Reshaping a minibinder against a winged helix-turn-helix regulator

We start with a 74-residue minibinder that lays its second helix against a winged helix-turn-helix transcriptional regulator from Kiritimatiellota, with its first helix and a long acidic loop alongside. The structures and binding outcomes that follow are all computed, and none is measured.

Target: MELRRGLWTTCRVIASDPRLQMLWHLFAEGELTVTECARLMGLSPSNTSFQLKMLRECGLVVSRREKMEVFYRAEANSAVDFAPEVLEALRDCYENAVAFKTLIHHATAFTHERRIEIFRALRGRSLTALALRDATGMSASALCRHLDKLMRRGYVKSVDKSCRIAPPGNALGRALLKLAT

Starting binder: SPTPEEKRRDVANLIREMRLIAAGLSPGGPADQDDDDDDAEDRRYTAAEKIAYVAMFAYDNHGVDLSAVARALL

Here is the predicted structure of the unmutated complex.
């Protein structure tokens, strides 16, 4: 469904080993056809086209057509919210050889609308879990599950029963947290 | 900080959450579903795990031990 987009939908696209591999090939090669991407990835052309389309829809790749071929490159569509900032952070990670497992670990902090709401509620302040539940309107079960995911990834700390955002030490996490809040 | 009556009311609400989870329902409706498309690091939570989180919330925030209620529902 394409009716609702946000940072969390972009993060679901990039929290993917094959899509990160595909982006890394585009960073390394500059521009590739679908056939070339399929060969490098070891995927079918249809699966490759689907992965590239997902990247294009969140503004991280652009395509151009030349005769019977479609070419892709890693370039931000500035008309798509967050795309320039996200792509810049991903390119930095590529240049620094950050492992995909690390990137996915951090991106998955931001892959749910409710976790984005938690970040926004904690912007510039600390809240008890009770206050955070009331501010976000979540059930206690959902709040605890989402907080656990954020704490495990180092984005939220609990001190004296108050939750606060913990600044991430990684470039992708810093960029995503800035965009989320 | 909550009054004793507010705490009692919230504890009753937390027990209702636990019962809903045990019945296979979602206390916060569709918005509270675990629908992340993560790699192997995250997975769907079981009813037992969700109920344990509610019991932990009750203990951490109200000082109330709901472990006997949790066991009865599981």
């Amino acid at each position: 469904m394409e009716l609702r987009r946000g940072l969390w939908t972009t993060c679901r696209v990039i929290a993917s080993d094959p899509r990160l591999q595909m982006l890394w090939h585009l960073f390394a090669e500059g521009e590739l056809t679908v056939t070339e991407c399929a060969r490098l990835m070891g995927l079918s052309p249809s699966n490759t086209s689907f992965q590239l389309k997902m990247l294009r829809e969140c503004g991280l790749v652009v395509s151009r057509r030349e005769k019977m071929e479609v070419f892709y490159r890693a370039e931000a569509n500035s008309a798509v919210d967050f795309a320039p900032e996200v792509l810049e952070a991903l390119r930095d990670c590529y240049e620094n050889a950050v492992a995909f497992k690390t990137l996915i670990h951090h991106a998955t902090a931001f892959t749910h609308e409710r976790r984005i709401e938690i970040f926004r509620a904690l912007r510039g302040r600390s809240l008890t879990a009770l206050a955070l539940r009331d501010a976000t309107g979540m059930s206690a079960s959902a709040l605890c599950r989402h907080l656990d995911k954020l704490m495990r990834r180092g984005y939220v700390k609990s001190v004296d029963k108050s939750c606060r955002i913990a600044p991430p030490g990684n470039a992708l996490g810093r960029a995503l947290l800035k965009l989320a809040t | 900080s909550p009054t004793p009556e507010e705490k009692r009311r919230d504890v009753a609400n937390l027990i209702r959450e636990m019962r809903l989870i045990a019945a296979g329902l979602s206390p916060g409706g569709p918005a509270d579903q675990d629908d992340d498309d993560d790699d192997a690091e995250d997975r769907r939570y079981t009813a037992a795990e969700k109920i344990a989180y509610v019991a932990m919330f009750a203990y951490d925030n109200h000082g109330v031990d709901l472990s006997a209620v949790a066991r009865a529902l599981l």

On the binder's second helix, Phe57 rests among target Ala129, Leu130, Arg133, Ala140 and Cys144, while Tyr53 lies against target Cys144, Arg145 and Asp148. In the loop, Asp32, Asp36 and Asp42 pair with target Arg114, Lys149 and Arg153, respectively. Residues numbered above 100 always belong to the target. Each variant is compared with the parent, the best design so far.

1. D38V/M56R is more likely to bind, by the model. Loop residue Asp38 only grazes target Thr111 and Lys149, and valine finds no lasting partner. Neither methionine nor arginine at helix position 56 holds a contact, so the contacts leave the gain unexplained. Both substitutions enter the parent.

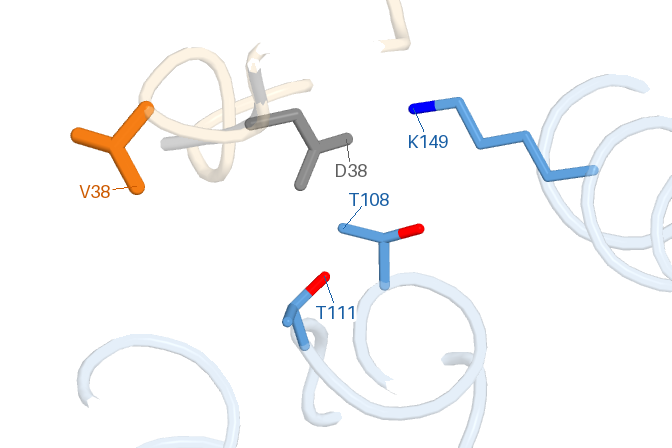
D38V near target Thr108, Thr111 and Lys149, with the old side chain gray, the new one orange and target residues blue. These views use one predicted model apiece and draw its polar contacts as dashes; some don't hold up in repeat predictions, and the text doesn't count them.

2. D36N leaves the modelled interaction about the same. In the loop, Asp36 hydrogen-bonds to target Thr111 and forms salt bridges with Arg115 and Lys149, whereas neutral asparagine merely brushes target Arg12. Those bonds appear dispensable, and the parent stays.

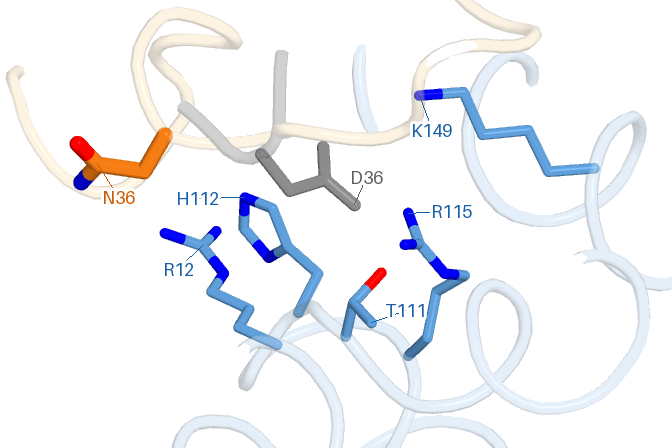
D36N with target Arg12, Thr111, His112, Arg115 and Lys149.

3. E17G/D39E/K50D is far less likely to bind, by the model, and has no reliable pose. Glycine removes the first-helix side chain that hydrogen-bonds to the backbone of target Ala140 and Ser141. Aspartate shortens and reverses the charge of Lys50, which leans on target Arg145, while Asp39 has no steady contact to lose. Either helix substitution could be responsible.

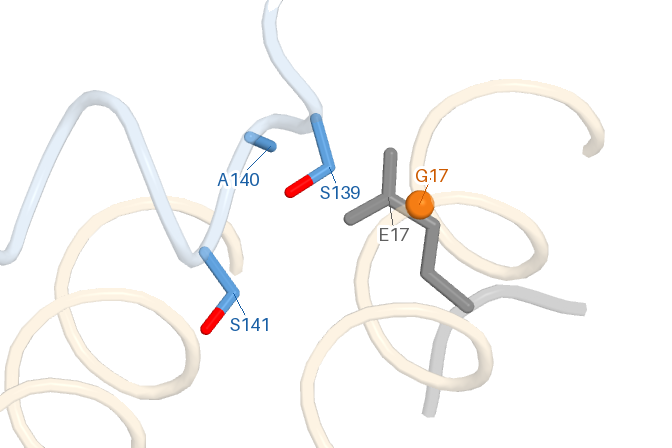
E17G by target Ser139, Ala140 and Ser141, with the variant laid onto the parent's pose.

4. D35E performs on a par with the parent in silico. The longer loop side chain keeps its charge but loses the salt bridge to target Arg12, which suggests that this pairing contributes little.

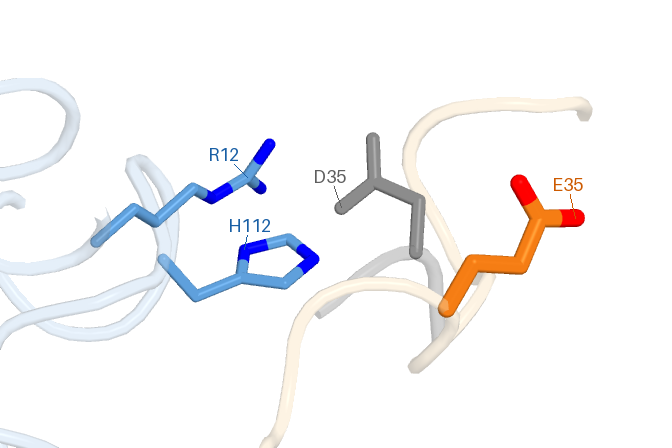
D35E beside target Arg12 and His112.

5. With A31R/D35P/F57G, the modelled interaction gets much weaker, and no pose is convincing. Arginine brings positive charge near target Arg114, and proline removes the bridge to target Arg12 while constraining the loop. Glycine takes away the whole Phe57 ring, and emptying that largely nonpolar pocket is a plausible cause.

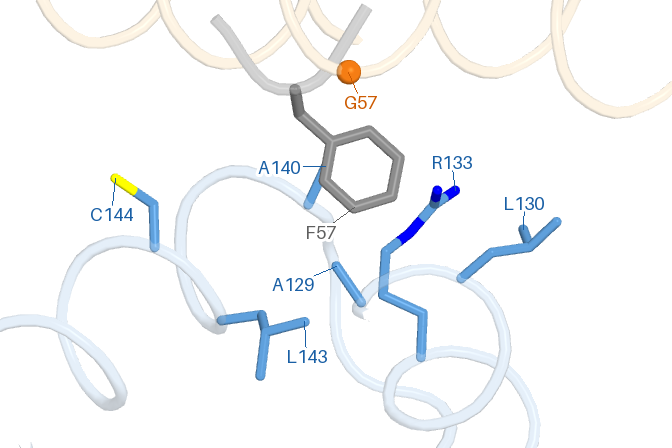
F57G among target Ala129, Leu130, Arg133, Ala140, Leu143 and Cys144.

6. D32Q/Q33A/F57V underperforms badly in silico, again without a dependable pose. Glutamine cannot reproduce the salt bridge from Asp32 to target Arg114, while Gln33 bonds to target His112 through its backbone, which alanine also has. Valine is hydrophobic but probably too small to replace Phe57, although the loop substitutions may share the blame.

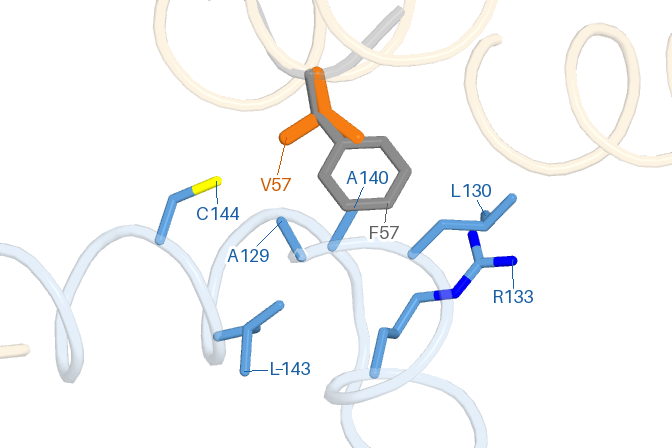
F57V near target Ala129, Leu130, Arg133, Ala140 and Cys144, with the variant laid onto the parent's pose.

7. A31I/D34N/D35Q is expected to bind about as well as the parent. Ile31 settles against target Glu113 and Arg114, and Gln35 trades a salt bridge with target Arg12 for a hydrogen bond to His112. Asn34 gives up the bridge to target Arg145. These loop gains and losses may cancel, or may simply be small.

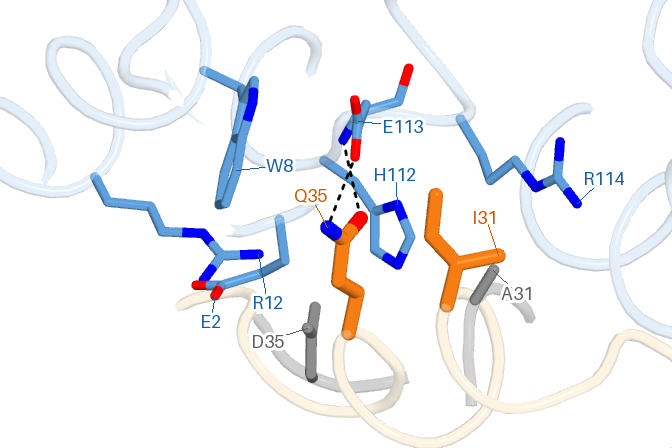
D35Q and A31I with target Arg12, His112, Glu113 and Arg114.

8. P27E/F57Y is expected to be a much weaker binder. Pro27 only skims target Ser139, and glutamate there makes no lasting contact. Tyr57 gains a hydrogen bond to target Arg133 but leaves Leu130, as do binder Asn61 and His62. The added hydroxyl may unseat this end of the helix, though losing a loop proline could matter too.

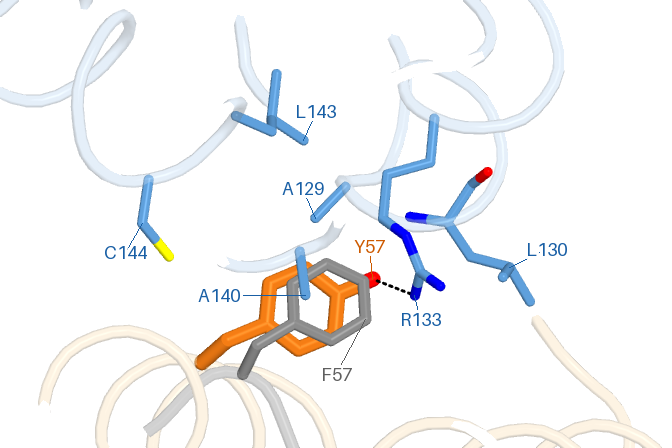
F57Y among target Ala129, Leu130, Arg133, Ala140 and Cys144.

9. For D10E/Y53W/F57E, the modelled interaction weakens sharply. Glu10 keeps the first helix's salt bridge to target Arg133 but approaches acidic Asp134. Trp53 still lies on target Cys144 and Arg145, without tyrosine's hydrogen bond to Asp148. Glu57 pairs with target Arg133 and lets go of Ala129, Leu130 and Cys144, so a charge pair seems a poor exchange for nonpolar packing.

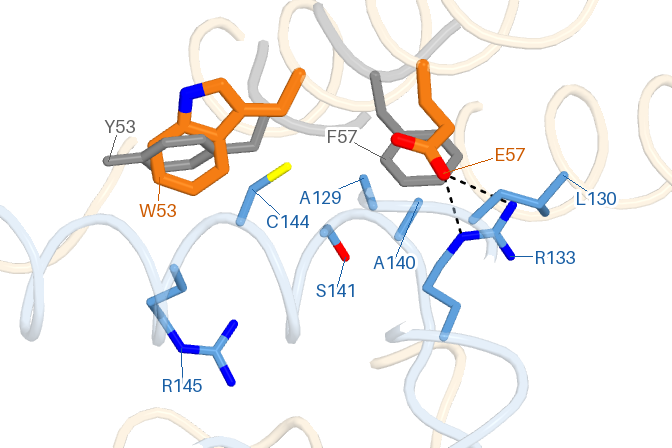
F57E and Y53W with target Ala129, Leu130, Arg133, Cys144 and Arg145.

10. D36E is about as likely to bind as the parent, by the model. Glutamate retains the bonds to target Thr111, Arg115 and Lys149 and also reaches target Arg12. Taken with D36N, this suggests that adding or removing salt bridges here matters little.

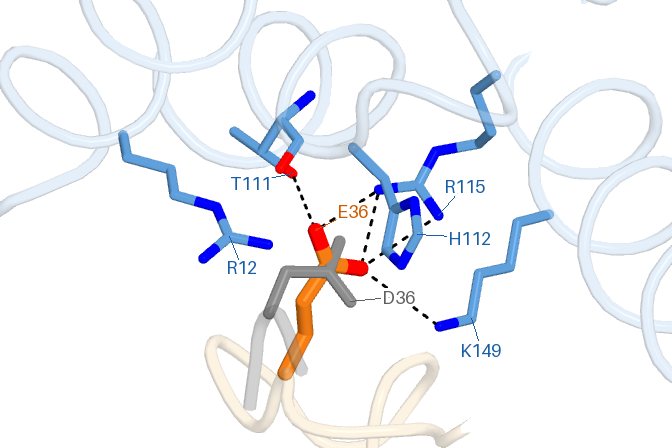
D36E with target Arg12, Thr111, His112, Arg115 and Lys149.

11. Q33E outperforms the parent in silico. Both loop residues make the same backbone hydrogen bond to target His112. Elsewhere, binder Glu41 gains a salt bridge to target Arg153, but that also appears with D36E, to no benefit. Longer-range attraction to this basic surface is a possible explanation. Glu33 is carried forward.

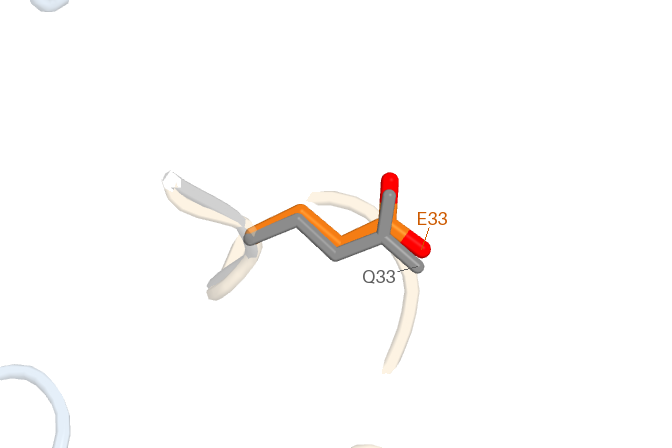
Q33E, with no target residue close enough to be drawn.

12. E41H/F57I is far less likely to bind, by the model, and cannot be placed with confidence. Histidine removes the loop carboxylate that bonds to target His105 and Arg153. Isoleucine keeps position 57 nonpolar, but its branched shape probably cannot fill the space of a flat ring.

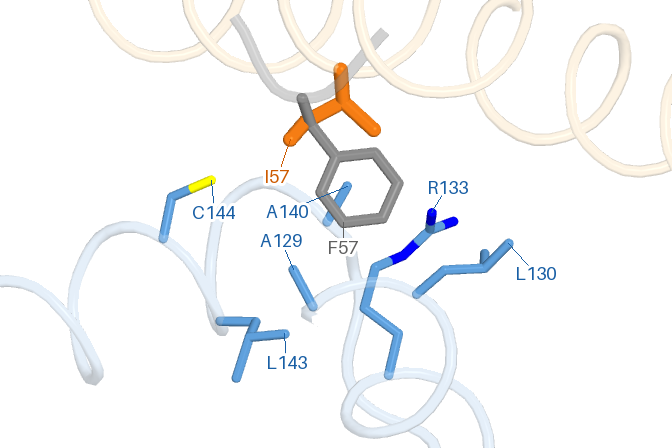
F57I among target Ala129, Leu130, Arg133, Ala140 and Cys144.

13. With G28L/D36E/Y45R, the modelled interaction gets weaker. The binder shifts, with Leu28 meeting target Arg145 and Glu36 turning from Thr111, His112 and Arg115 to target Arg12. Tyr45, which lies on target Arg145 and Lys149, becomes an arginine that pairs with Asp148 but crowds the like charge of Arg152. D36E alone is neutral in the earlier parent, so suspicion falls on the other substitutions.

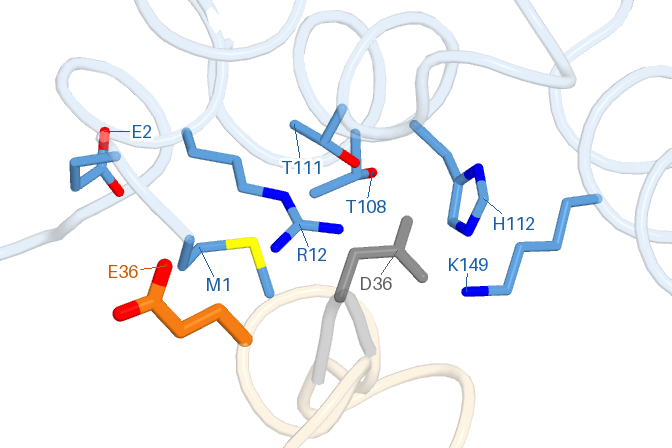
D36E near target Arg12, Thr111, His112 and Lys149.

14. N13R leaves predicted binding essentially unchanged. Asn13, on the first helix, has no steady partner, and arginine only brings a like charge near target Arg133, apparently at little cost.

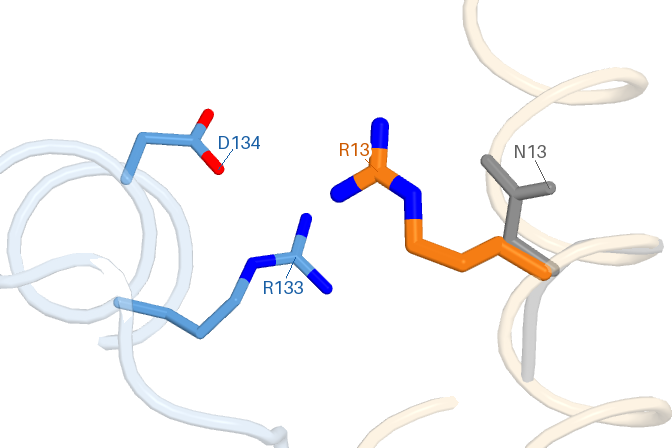
N13R beside target Arg133 and Asp134.

15. E17M/Y45S/K50Q is expected to be a far weaker binder. In a shifted pose, position 17 moves from target Ser139 and Ala140 to Ser141, Cys144 and Arg145. Ser45 loses the ring's contacts with target Arg145 and Lys149, and Gln50 leaves Arg145 as well. Stripping away this packing may be what displaces the binder.

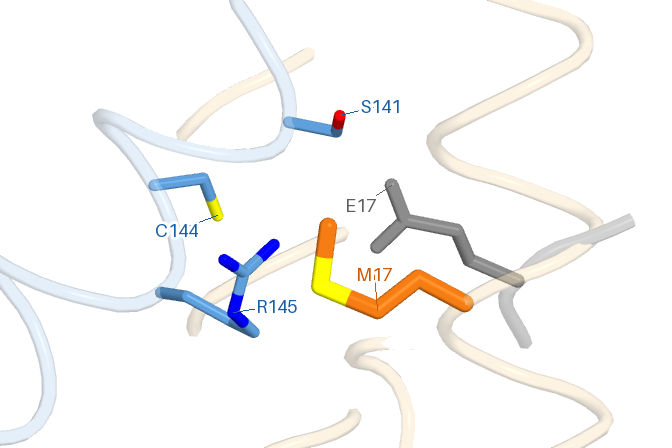
E17M by target Ser141, Cys144 and Arg145, with the old binder laid onto the new pose.

16. D42R/D60E/N61F falls far behind the parent in silico. Arg42 forfeits the loop's salt bridges to target Lys149, Arg152 and Arg153, and puts a positive charge near that basic cluster. On the helix, Glu60 remains peripheral, while position 61 moves from target Leu130 to Ala129, Lys161 and Cys163. Either the charge reversal or the bulky new ring could account for the loss.

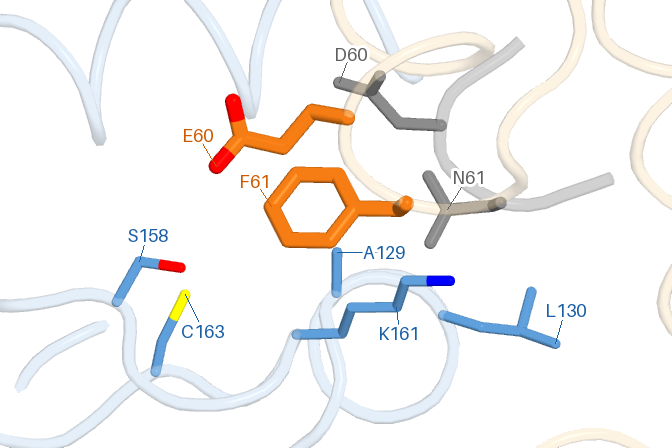
N61F and D60E with target Ala129, Leu130, Ser158, Lys161 and Cys163.

17. E17D/A40E/D42G is expected to be a stronger binder. The shorter Asp17 only grazes target Ala140, and Gly42 gives up its salt bridges, but Glu40 now pairs with target Arg152 and Arg153, where alanine made no contact. As the pose shifts, binder Asp37 gains a bridge to target Arg145, and Val38 and Tyr45 hydrogen-bond to Lys149. The basic cluster seems to accept its acid from another loop position, perhaps helped by glycine's flexibility. All three substitutions are kept.

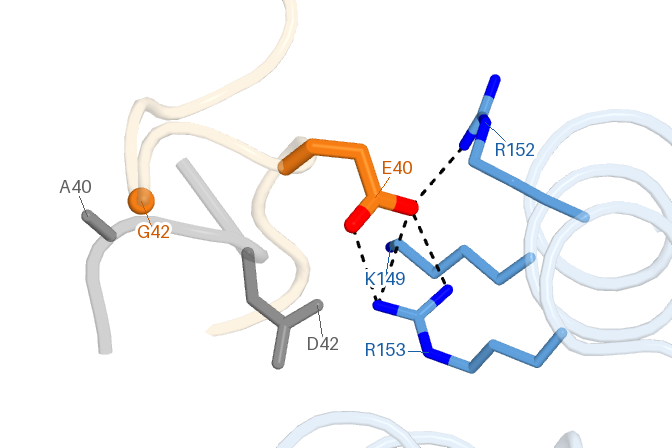
D42G and A40E by target Lys149, Arg152 and Arg153, with the old binder laid onto the new pose.

This last variant is the best overall, combining E17D/Q33E/D38V/A40E/D42G/M56R. It far outperforms the starting design in silico, and its interface is confidently predicted.

Final binder: SPTPEEKRRDVANLIRDMRLIAAGLSPGGPADEDDDDVDEEGRRYTAAEKIAYVARFAYDNHGVDLSAVARALL

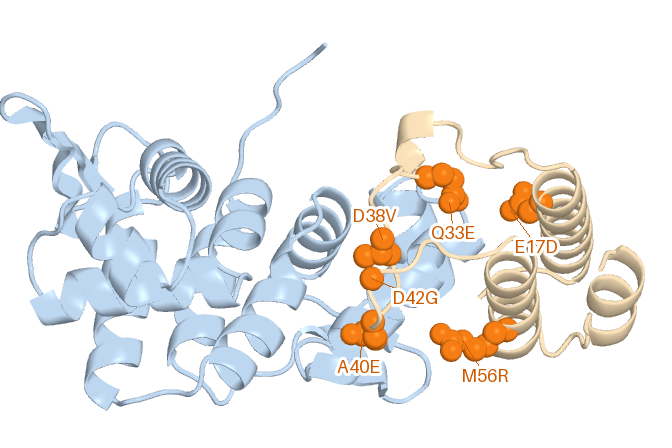
The final complex, with the target pale blue, the binder pale orange and side chains that differ from the start as orange spheres.

So what does this target want? The predictions favor phenylalanine at binder position 57, in the pocket around target Ala129, Leu130, Arg133, Ala140 and Cys144. Every replacement, whether smaller, branched, hydroxylated or charged, comes with a large predicted loss, although none is tested alone. Around it, the final model keeps Asn61 and His62 on target Leu130, Tyr45 and Tyr53 on Arg145, Lys50 and Val54 at Ser141, and both Tyr53 and Arg56 bonded to Asp148.

Beyond that core, the predictions favor acids facing the target's basic residues: Asp10 at Arg133, Asp32 at Arg114, Asp37 at Arg145 and Lys149, and Glu40 at Arg152 and Arg153, with Glu33 adding charge nearby. Positions 35 and 36 tolerate either an acid or an amide. The predictions argue against disturbing Phe57 and, more tentatively, against replacing Tyr45 or Lys50, removing the acid at position 17, or putting positive loop residues beside the target's arginines.